# A nanobody against a deoxyribonucleoside 5-monophosphate phosphatase

A leucine on a loop of the target, a deoxyribonucleoside 5-monophosphate phosphatase from Enterobacteriaceae, lay against both CDR2 and CDR3 of the starting nanobody. All structures and outcomes described here came from computation, and none from experiment.

Target sequence: MTWISTFTGRHFNYTAPSVDDVDIHDIAHHLSLINRFCGATHWPYSVAQHSIGASYLVPPEFAFEALMHDAHEAYVSDMMSPLKLLLPDYQRVENNVEVIVRLRYGLPLKTIYGHPRFCNTDF

Starting nanobody: EVQLVESGGGLVQAGDSLRLSCTASGRTSDDYVAAWFRQAPGKEREFVSVILVSNGITDYADSVRGRFSISADSAKNTVYLQMNSLKPEDTAVYYCAVGPEDRGYSPRYRRYYDHWGQGTQVTVSS

Backbone model:
């Protein structure tokens, strides 16, 4: 079994992900319940809160991309970068899910690295 | 120096199937984004489908989803568009396009792509 049921009851398949399996209500709900830093904060700090904050740190024309930059974590959770480096299979699945979400919302496949204001990343 | 040649267009009846091919020459990379766009008379060139050749991920315009299928054969440097259940509204010149991965745009947009074919006509009669 390589799929999960989402909050809205959709099936999301990790080995054959589809743009059609992505739903914004699942993303918002899941991200509001996933905390950053493996919970190593004094207060709950969700990926949803982080995403909103990131959207305010960039020029308005990039705000939607910043808001959605971690949207794929609704399906693969928030994993610390040092741990990802030990888990190449997870990284492969995460990358594929990220591409699917970016296609769903018409986003660039990569963050624009050359733009100074967006490259000011506390992400 | 990259050249793209489309083939497989023609005149068909509504409900028929047709398969387009796009062969690239002069390519130096195994990783690329390939897409099909189409342009009907008097309209803007519009997105049809895309494939990321490196991982096989695909996407489609809503108007063709479930009817069209994009695929690639890396050994032949060829991208295909299988078009099933054709409708008169699918009548257009179909263009293939390629661009690198790692662009600052969505691959659904025309400006993502560096190289375009000359187009192949598809006509679907009712």

That leucine was the target's Leu109. Beside its loop, the target offered nonpolar helical residues, including Val99, Ile100 and Leu103, along with polar Asp20 and Asn96. Numbering is sequential along each chain and follows no antibody scheme. Every mutation was made in the binder, on the current lead, which was initially the starting nanobody.

## 1. Thr58→Ser/Asp102→Ile/Tyr105→Arg

Thr58 in CDR2 grazed target Val19 and Leu103. In CDR3, Asp102 rested against target Lys110, and Tyr105 brushed target Pro108 and Leu109. Together the mutations reduced predicted binding. The variant could not be placed reliably, and no single cause was identifiable, although removing an acid beside a lysine may have contributed.

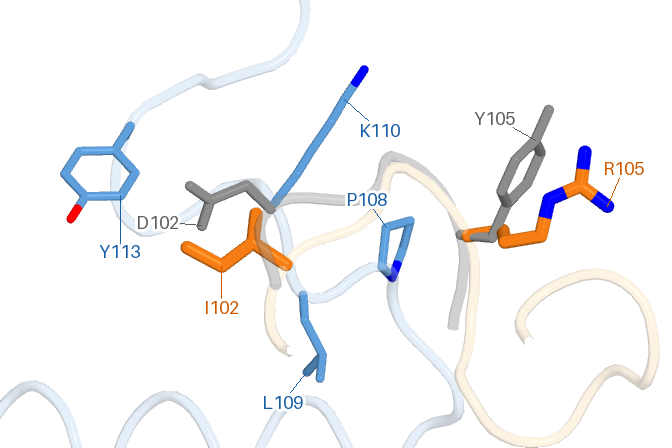
Asp102→Ile and Tyr105→Arg near target Pro108, Leu109 and Lys110, with old side chains gray, new ones orange and target residues blue. Here and below, any dashes link polar atoms that lie close in one sampled model; the text follows the consensus of the predictions, so the two can differ.

## 2. Ser106→Pro

Ser106 in CDR3 lay against target Gly106 and Leu107. The proline variant was predicted to be a better binder and became the current lead. Proline kept those contacts and reached target Pro108. Its compact ring probably suited this nonpolar stretch and, next to the binder's Pro107, may have stiffened CDR3.

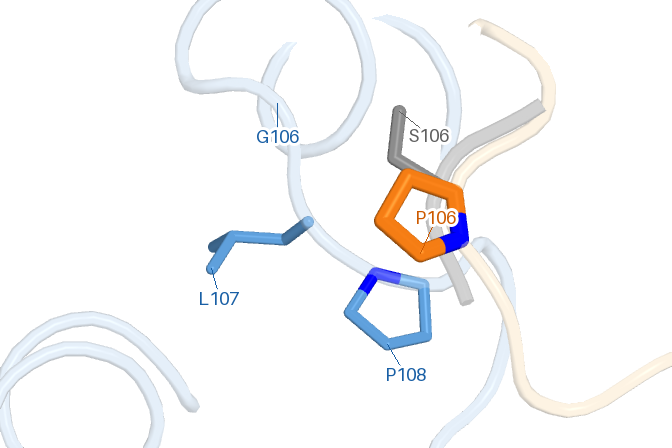
Ser106→Pro beside target Gly106, Leu107 and Pro108.

## 3. Arg108→Gln

Arg108 in CDR3 only skimmed target Leu103. Computed binding strength seemed level with the current lead, and arginine stayed. Glutamine formed a hydrogen bond to the backbone of target Leu103, but such a bond may do little more than replace one made with water.

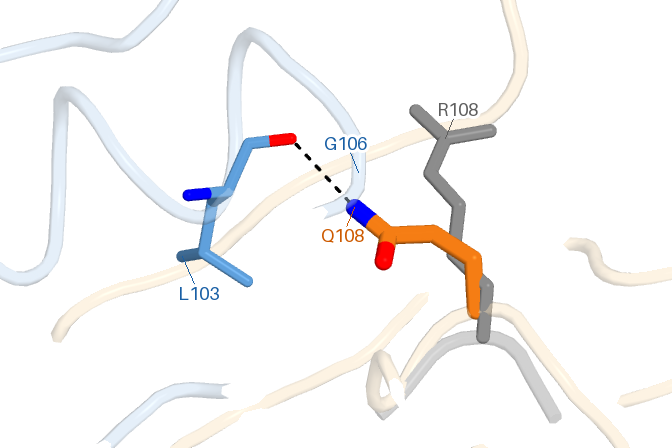
Arg108→Gln near target Leu103 and Gly106.

## 4. Leu52→Trp/Pro106→Trp/Tyr112→Val

Leu52 in CDR2 contacted target Val99 and Leu109, Pro106 lined target residues 106–108, and Tyr112 in CDR3 brushed target Leu109. Predicted binding was sharply down, and the mutations were dropped. No dependable complex emerged. Tryptophan may have been too bulky at either closely fitted position.

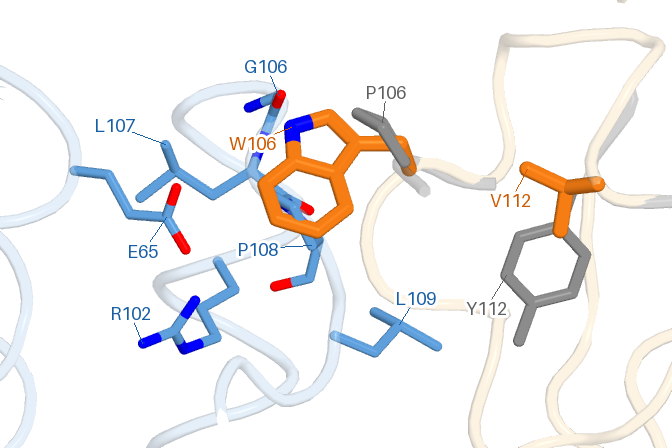
Pro106→Trp and Tyr112→Val, laid onto the earlier design's pose, near target Glu65, Arg102 and residues 106–109.

## 5. Asp102→Gly/Pro106→Gln

In the current lead, Asp102 had no persistent partner, while Pro106 lay along target Gly106, Leu107 and Pro108. This pair was expected to come out behind and was not kept.

Gly102 grazed target Lys110. Gln106 hydrogen-bonded to the backbone of target Arg102 but missed target Pro108. Elsewhere, binder Asn55 settled against target Asn96, and binder Asp59 left target Leu103. Gaining a glycine and losing a proline may both have loosened CDR3.

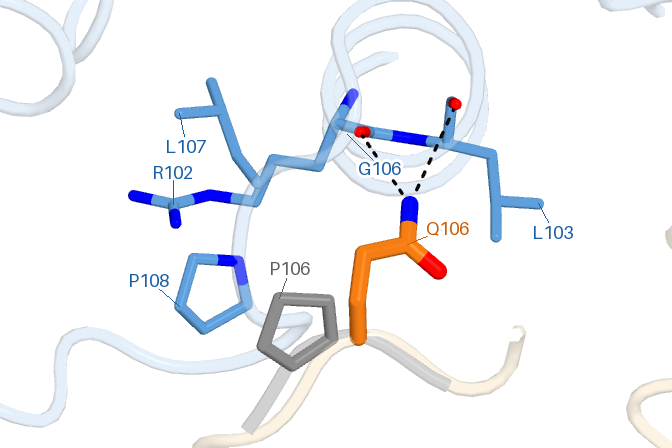
Pro106→Gln among target Arg102, Leu103 and residues 106–108.

## 6. Leu52→Tyr/Asp102→Trp/Tyr112→His

Leu52 sat against target Val99 and Leu109, Asp102 lacked a stable contact, and Tyr112 lightly met target Leu109. Modelled binding was greatly diminished, and the current lead stood. The variant's position was uncertain. Crowding by an aromatic ring at 52 would fit trial 4 too, but both variants also lost Tyr112.

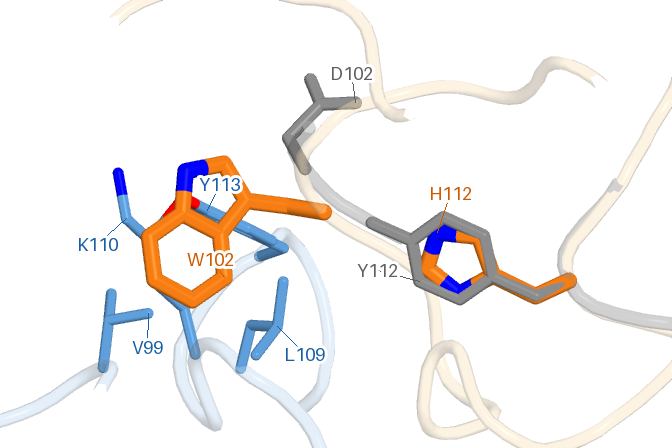
Asp102→Trp and Tyr112→His, laid onto the earlier design's pose, near target Val99, Leu109 and Lys110.

## 7. Asp102→Val/Gly104→Arg/Pro107→Val

Within CDR3, Asp102 had no regular partner, Gly104 skimmed target Pro108, and Pro107 pressed against target Leu103 and Leu109. The mutations reduced predicted binding severely and were discarded. No trustworthy arrangement was found. Glycine and proline both shape a backbone, so replacing them may have distorted the loop.

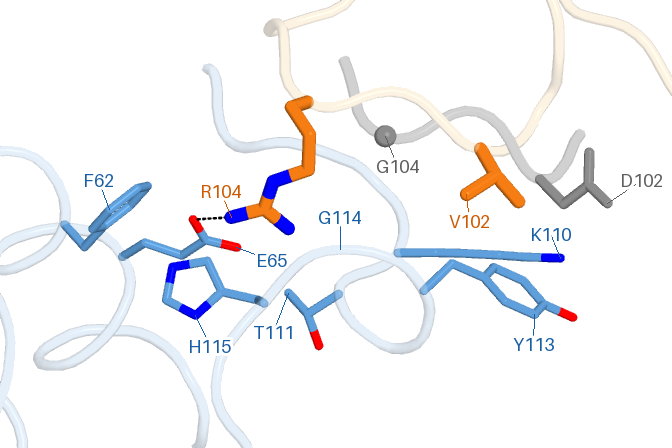
Gly104→Arg and Asp102→Val near target Glu65, Lys110 and Tyr113.

## 8. Asp59→Tyr/Pro107→Asp/Tyr112→Thr

Asp59 in CDR2 rested on target Val19 and Leu103, Pro107 bridged target Leu103 and Leu109, and Tyr112 grazed the latter. The variant was computed to be a far poorer binder and was set aside. Its placement was unresolved. A charge between the target's leucines would plausibly be costly, although that mutation was not isolated.

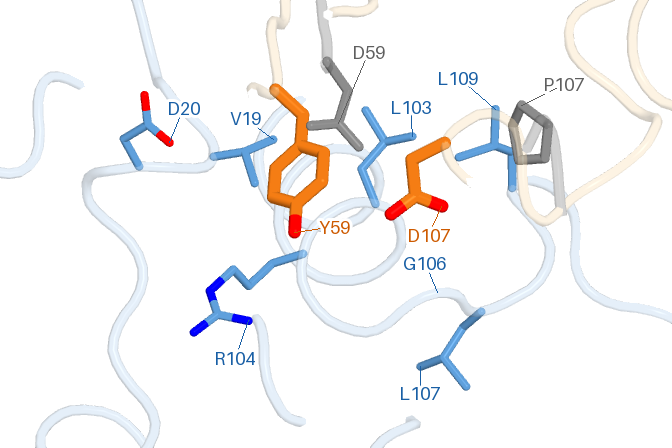
Asp59→Tyr and Pro107→Asp near target Val19, Asp20, Leu103 and Leu109.

## 9. Asp59→Phe

Asp59 lay against the nonpolar target residues Val19 and Leu103. With phenylalanine, predicted binding strength seemed lower, so aspartate was retained. The ring met the same residues, and the contacts did not explain the loss. A hydrophobic neighborhood was no guarantee that an aromatic would help.

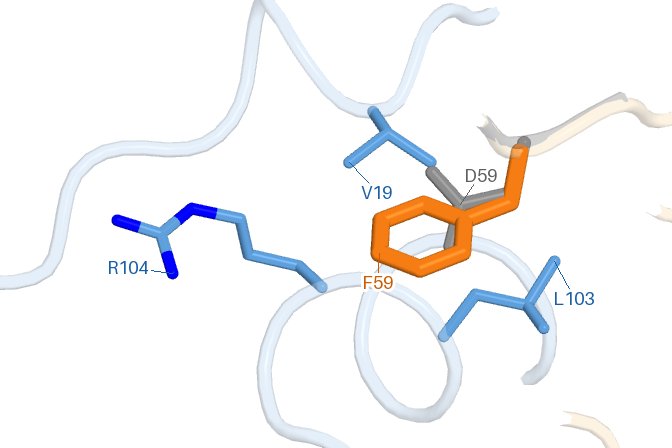
Asp59→Phe beside target Val19, Leu103 and Arg104.

## 10. Ile57→Leu/Thr58→Phe

Ile57 in CDR2 lay on target Asn96, Val99 and Ile100, while Thr58 brushed target Val19 and Leu103. Predicted binding was up, and the double mutant became the current lead.

Leu57 kept the isoleucine's partners and added target Pro17, whereas Phe58 only grazed target Val19, Ile100 and Leu103. The nanobody shifted, and its framework Tyr60 gained a hydrogen bond to target Asp20. The benefit may have come from this reseating as a whole, and neither mutation could be credited alone.

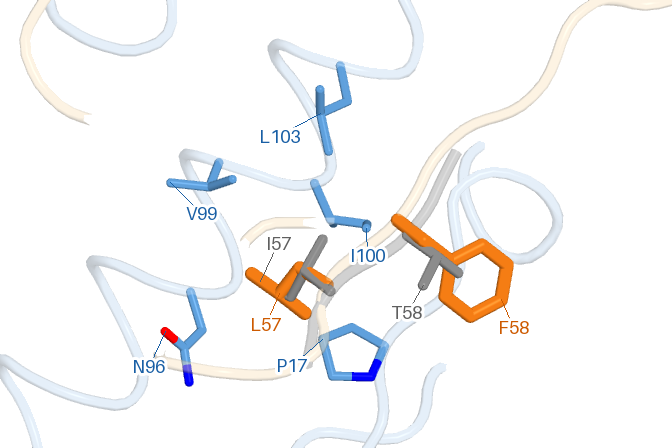
Ile57→Leu and Thr58→Phe near target Pro17, Asn96, Val99, Ile100 and Leu103.

## 11. Arg108→Gln/Tyr109→Asp

Arg108 still skimmed target Leu103, and Tyr109 in CDR3 had no lasting contact. The variant was expected to come out level with the current lead and was not adopted. Gln108 again bonded to the backbone of target Leu103, while Asp109 found no partner. Both positions appeared peripheral enough to tolerate a change of charge.

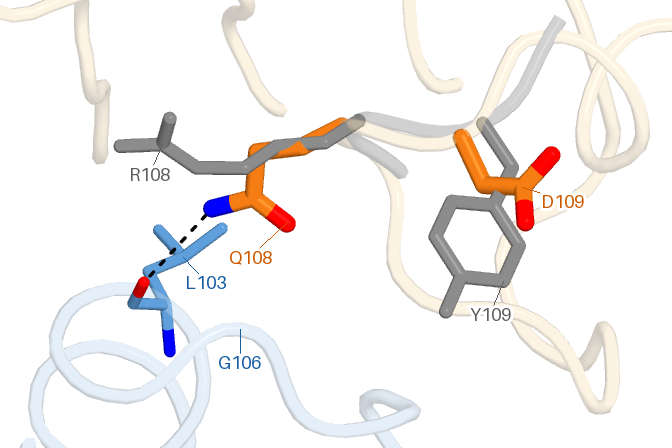
Arg108→Gln and Tyr109→Asp near target Leu103 and Gly106.

## 12. Leu52→Val/Glu101→Phe/Arg103→Ser

Leu52 now rested on target Leu109. In CDR3, Glu101 grazed that same leucine, and Arg103 had no steady partner. Modelled binding was enhanced, and all three mutations entered the current lead.

Phe101 spread across target Val99, Leu109 and Lys110, while Val52 touched the first two only lightly. The backbone of Ser103 hydrogen-bonded to target Arg117. The smaller valine may have made room for a ring better suited than glutamate to this nonpolar patch, but the contributions were not separated.

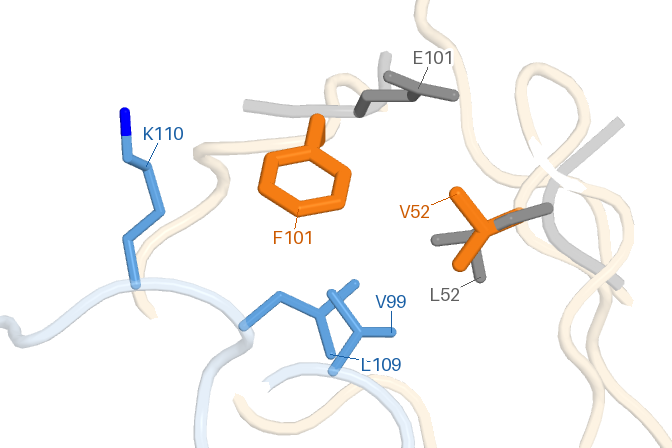
Glu101→Phe and Leu52→Val against target Val99, Leu109 and Lys110.

## 13. Asp102→Ser/Pro106→Phe

Asp102 once again lay against target Lys110, and Pro106 followed target residues 106–108. The mutations cut predicted binding heavily and were rejected. No reliable complex was obtained. Loss of the acid, bulk in place of proline, or both could have been responsible.

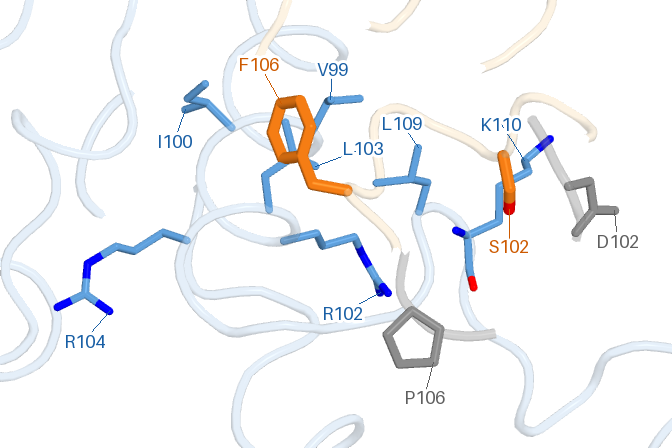
Pro106→Phe and Asp102→Ser, laid onto the earlier design's pose, near target Arg102, Leu103, Leu109 and Lys110.

## 14. Ser103→Arg/Pro106→Tyr

Ser103 made its backbone bond to target Arg117, and Pro106 contacted target Gly106, Leu107 and Pro108. The variant was predicted to be a much poorer binder and went no further.

Arg103 lost the bond and merely brushed target Pro108. Tyr106 lay on target Gly106 and Leu103, bonding to the latter's backbone, but gave up target Leu107 and Pro108. Binder Pro107 lost target Leu103, suggesting that the tyrosine had displaced its neighbor.

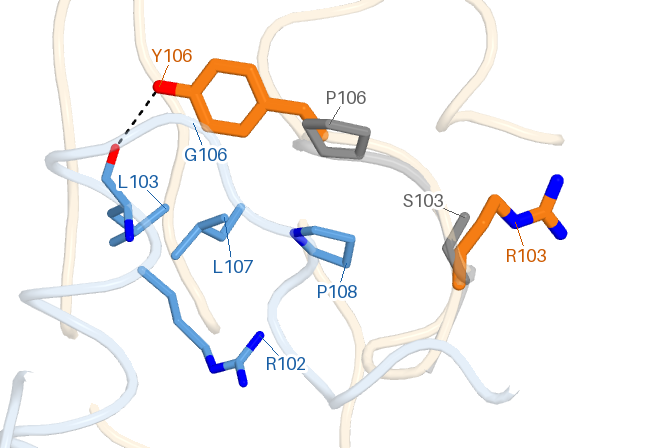
Pro106→Tyr and Ser103→Arg near target Leu103 and residues 106–108.

## 15. Asp102→Tyr

Asp102 rested against target Lys110. With tyrosine, computed binding strength seemed far lower, and aspartate remained. The variant could not be positioned with confidence. A small acid probably suited the nearby lysine or the shape of CDR3, an inference consistent with the losses in every earlier variant that replaced it.

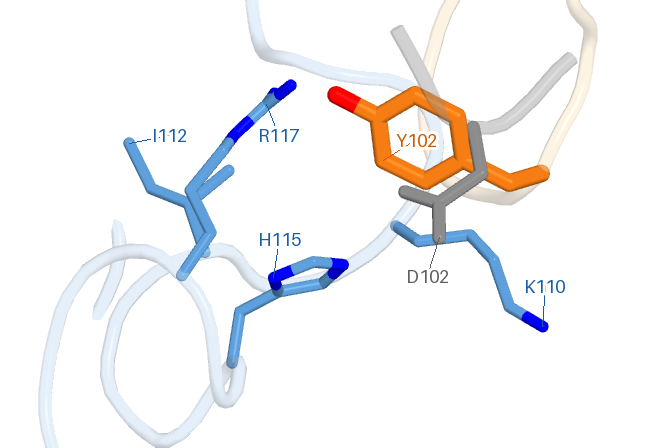
Asp102→Tyr, laid onto the earlier design's pose, near target Lys110, Ile112, His115 and Arg117.

## 16. Val33→Ile/Ser103→Pro

Val33 in CDR1 grazed target Leu109, and the backbone of Ser103 bonded to target Arg117. Predicted binding was down, so the current lead was unchanged. Ile33 met target Leu109 more fully, but Pro103 held no stable contact. As with arginine at 103, the backbone bond disappeared, which may have outweighed the added packing.

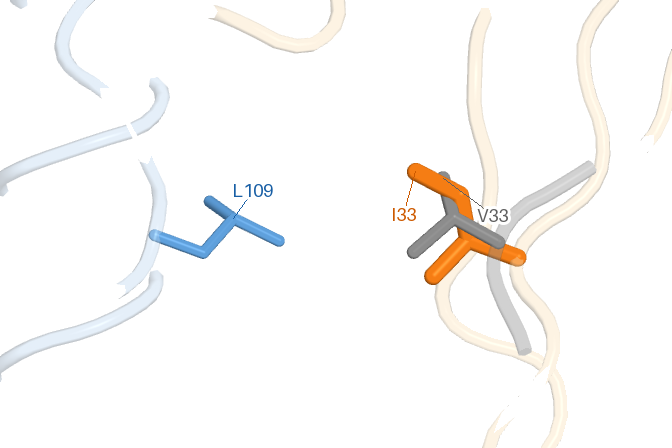
Val33→Ile beside target Leu109.

## 17. Gly104→Trp/Pro106→Phe/Pro107→Phe

Gly104 skimmed target Pro108, Ile112, Arg117 and Phe118. Pro106 lined target residues 106–108, and Pro107 spanned target Leu103 and Leu109. The variant was expected to come out far behind and was discarded. It had no credible placement, probably because large rings were incompatible with a compact loop lying so close to the target.

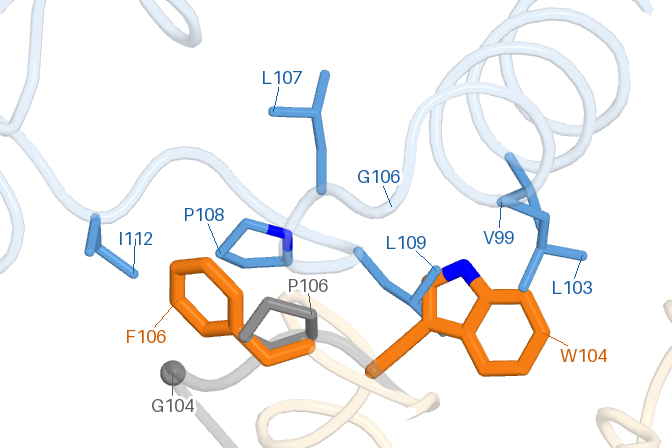
Pro106→Phe and Gly104→Trp, laid onto the earlier design's pose, near target Leu103, residues 106–109 and Ile112.

## What the target wanted from a binder

The best design was that of trial 12, carrying Leu52→Val/Ile57→Leu/Thr58→Phe/Glu101→Phe/Arg103→Ser/Ser106→Pro. It was predicted to bind far better than the starting nanobody, and its interface was modelled with confidence.

Final nanobody: EVQLVESGGGLVQAGDSLRLSCTASGRTSDDYVAAWFRQAPGKEREFVSVIVVSNGLFDYADSVRGRFSISADSAKNTVYLQMNSLKPEDTAVYYCAVGPFDSGYPPRYRRYYDHWGQGTQVTVSS

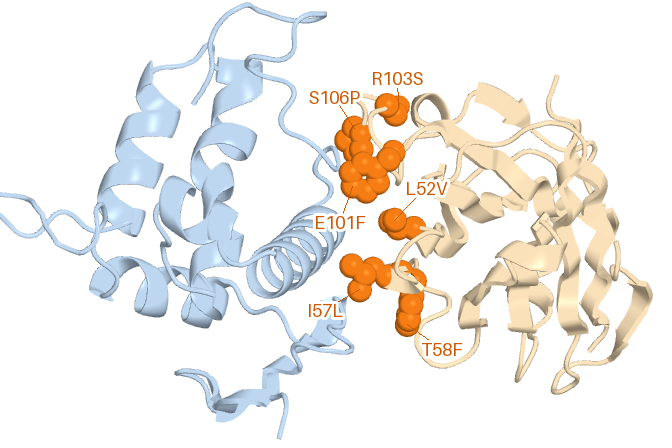
The final complex, with the target pale blue, the binder pale orange and side chains that differ from the start as orange spheres.

The predictions favored closely fitted nonpolar side chains at the center. Binder Pro106 followed target residues 106–108, and binder Pro107 bridged target Leu103 and Leu109. Phe101, introduced with Val52 and Ser103, covered target Val99, Leu109 and Lys110. Leu57, introduced with Phe58, covered target Pro17, Asn96, Val99 and Ile100.

Around this core, the predictions favored keeping the binder's aspartates: Asp102 beside target Lys110, and Asp59 against target Val19 and Leu103. Binder Asn55 hydrogen-bonded to target Asn96, and the backbone of binder Ser103 to target Arg117. From the framework, Tyr60 gave target Asp20 a hydrogen bond and Arg65 gave it a salt bridge.

The clearest changes to avoid were phenylalanine at binder position 59 and tyrosine at 102, each unfavorable alone. Aromatics at 52 or 106, and replacements of Gly104, Pro107 or Tyr112, appeared only in combinations predicted to bind worse, so their individual costs remained uncertain. An extra hydrogen bond from position 108 brought no predicted gain.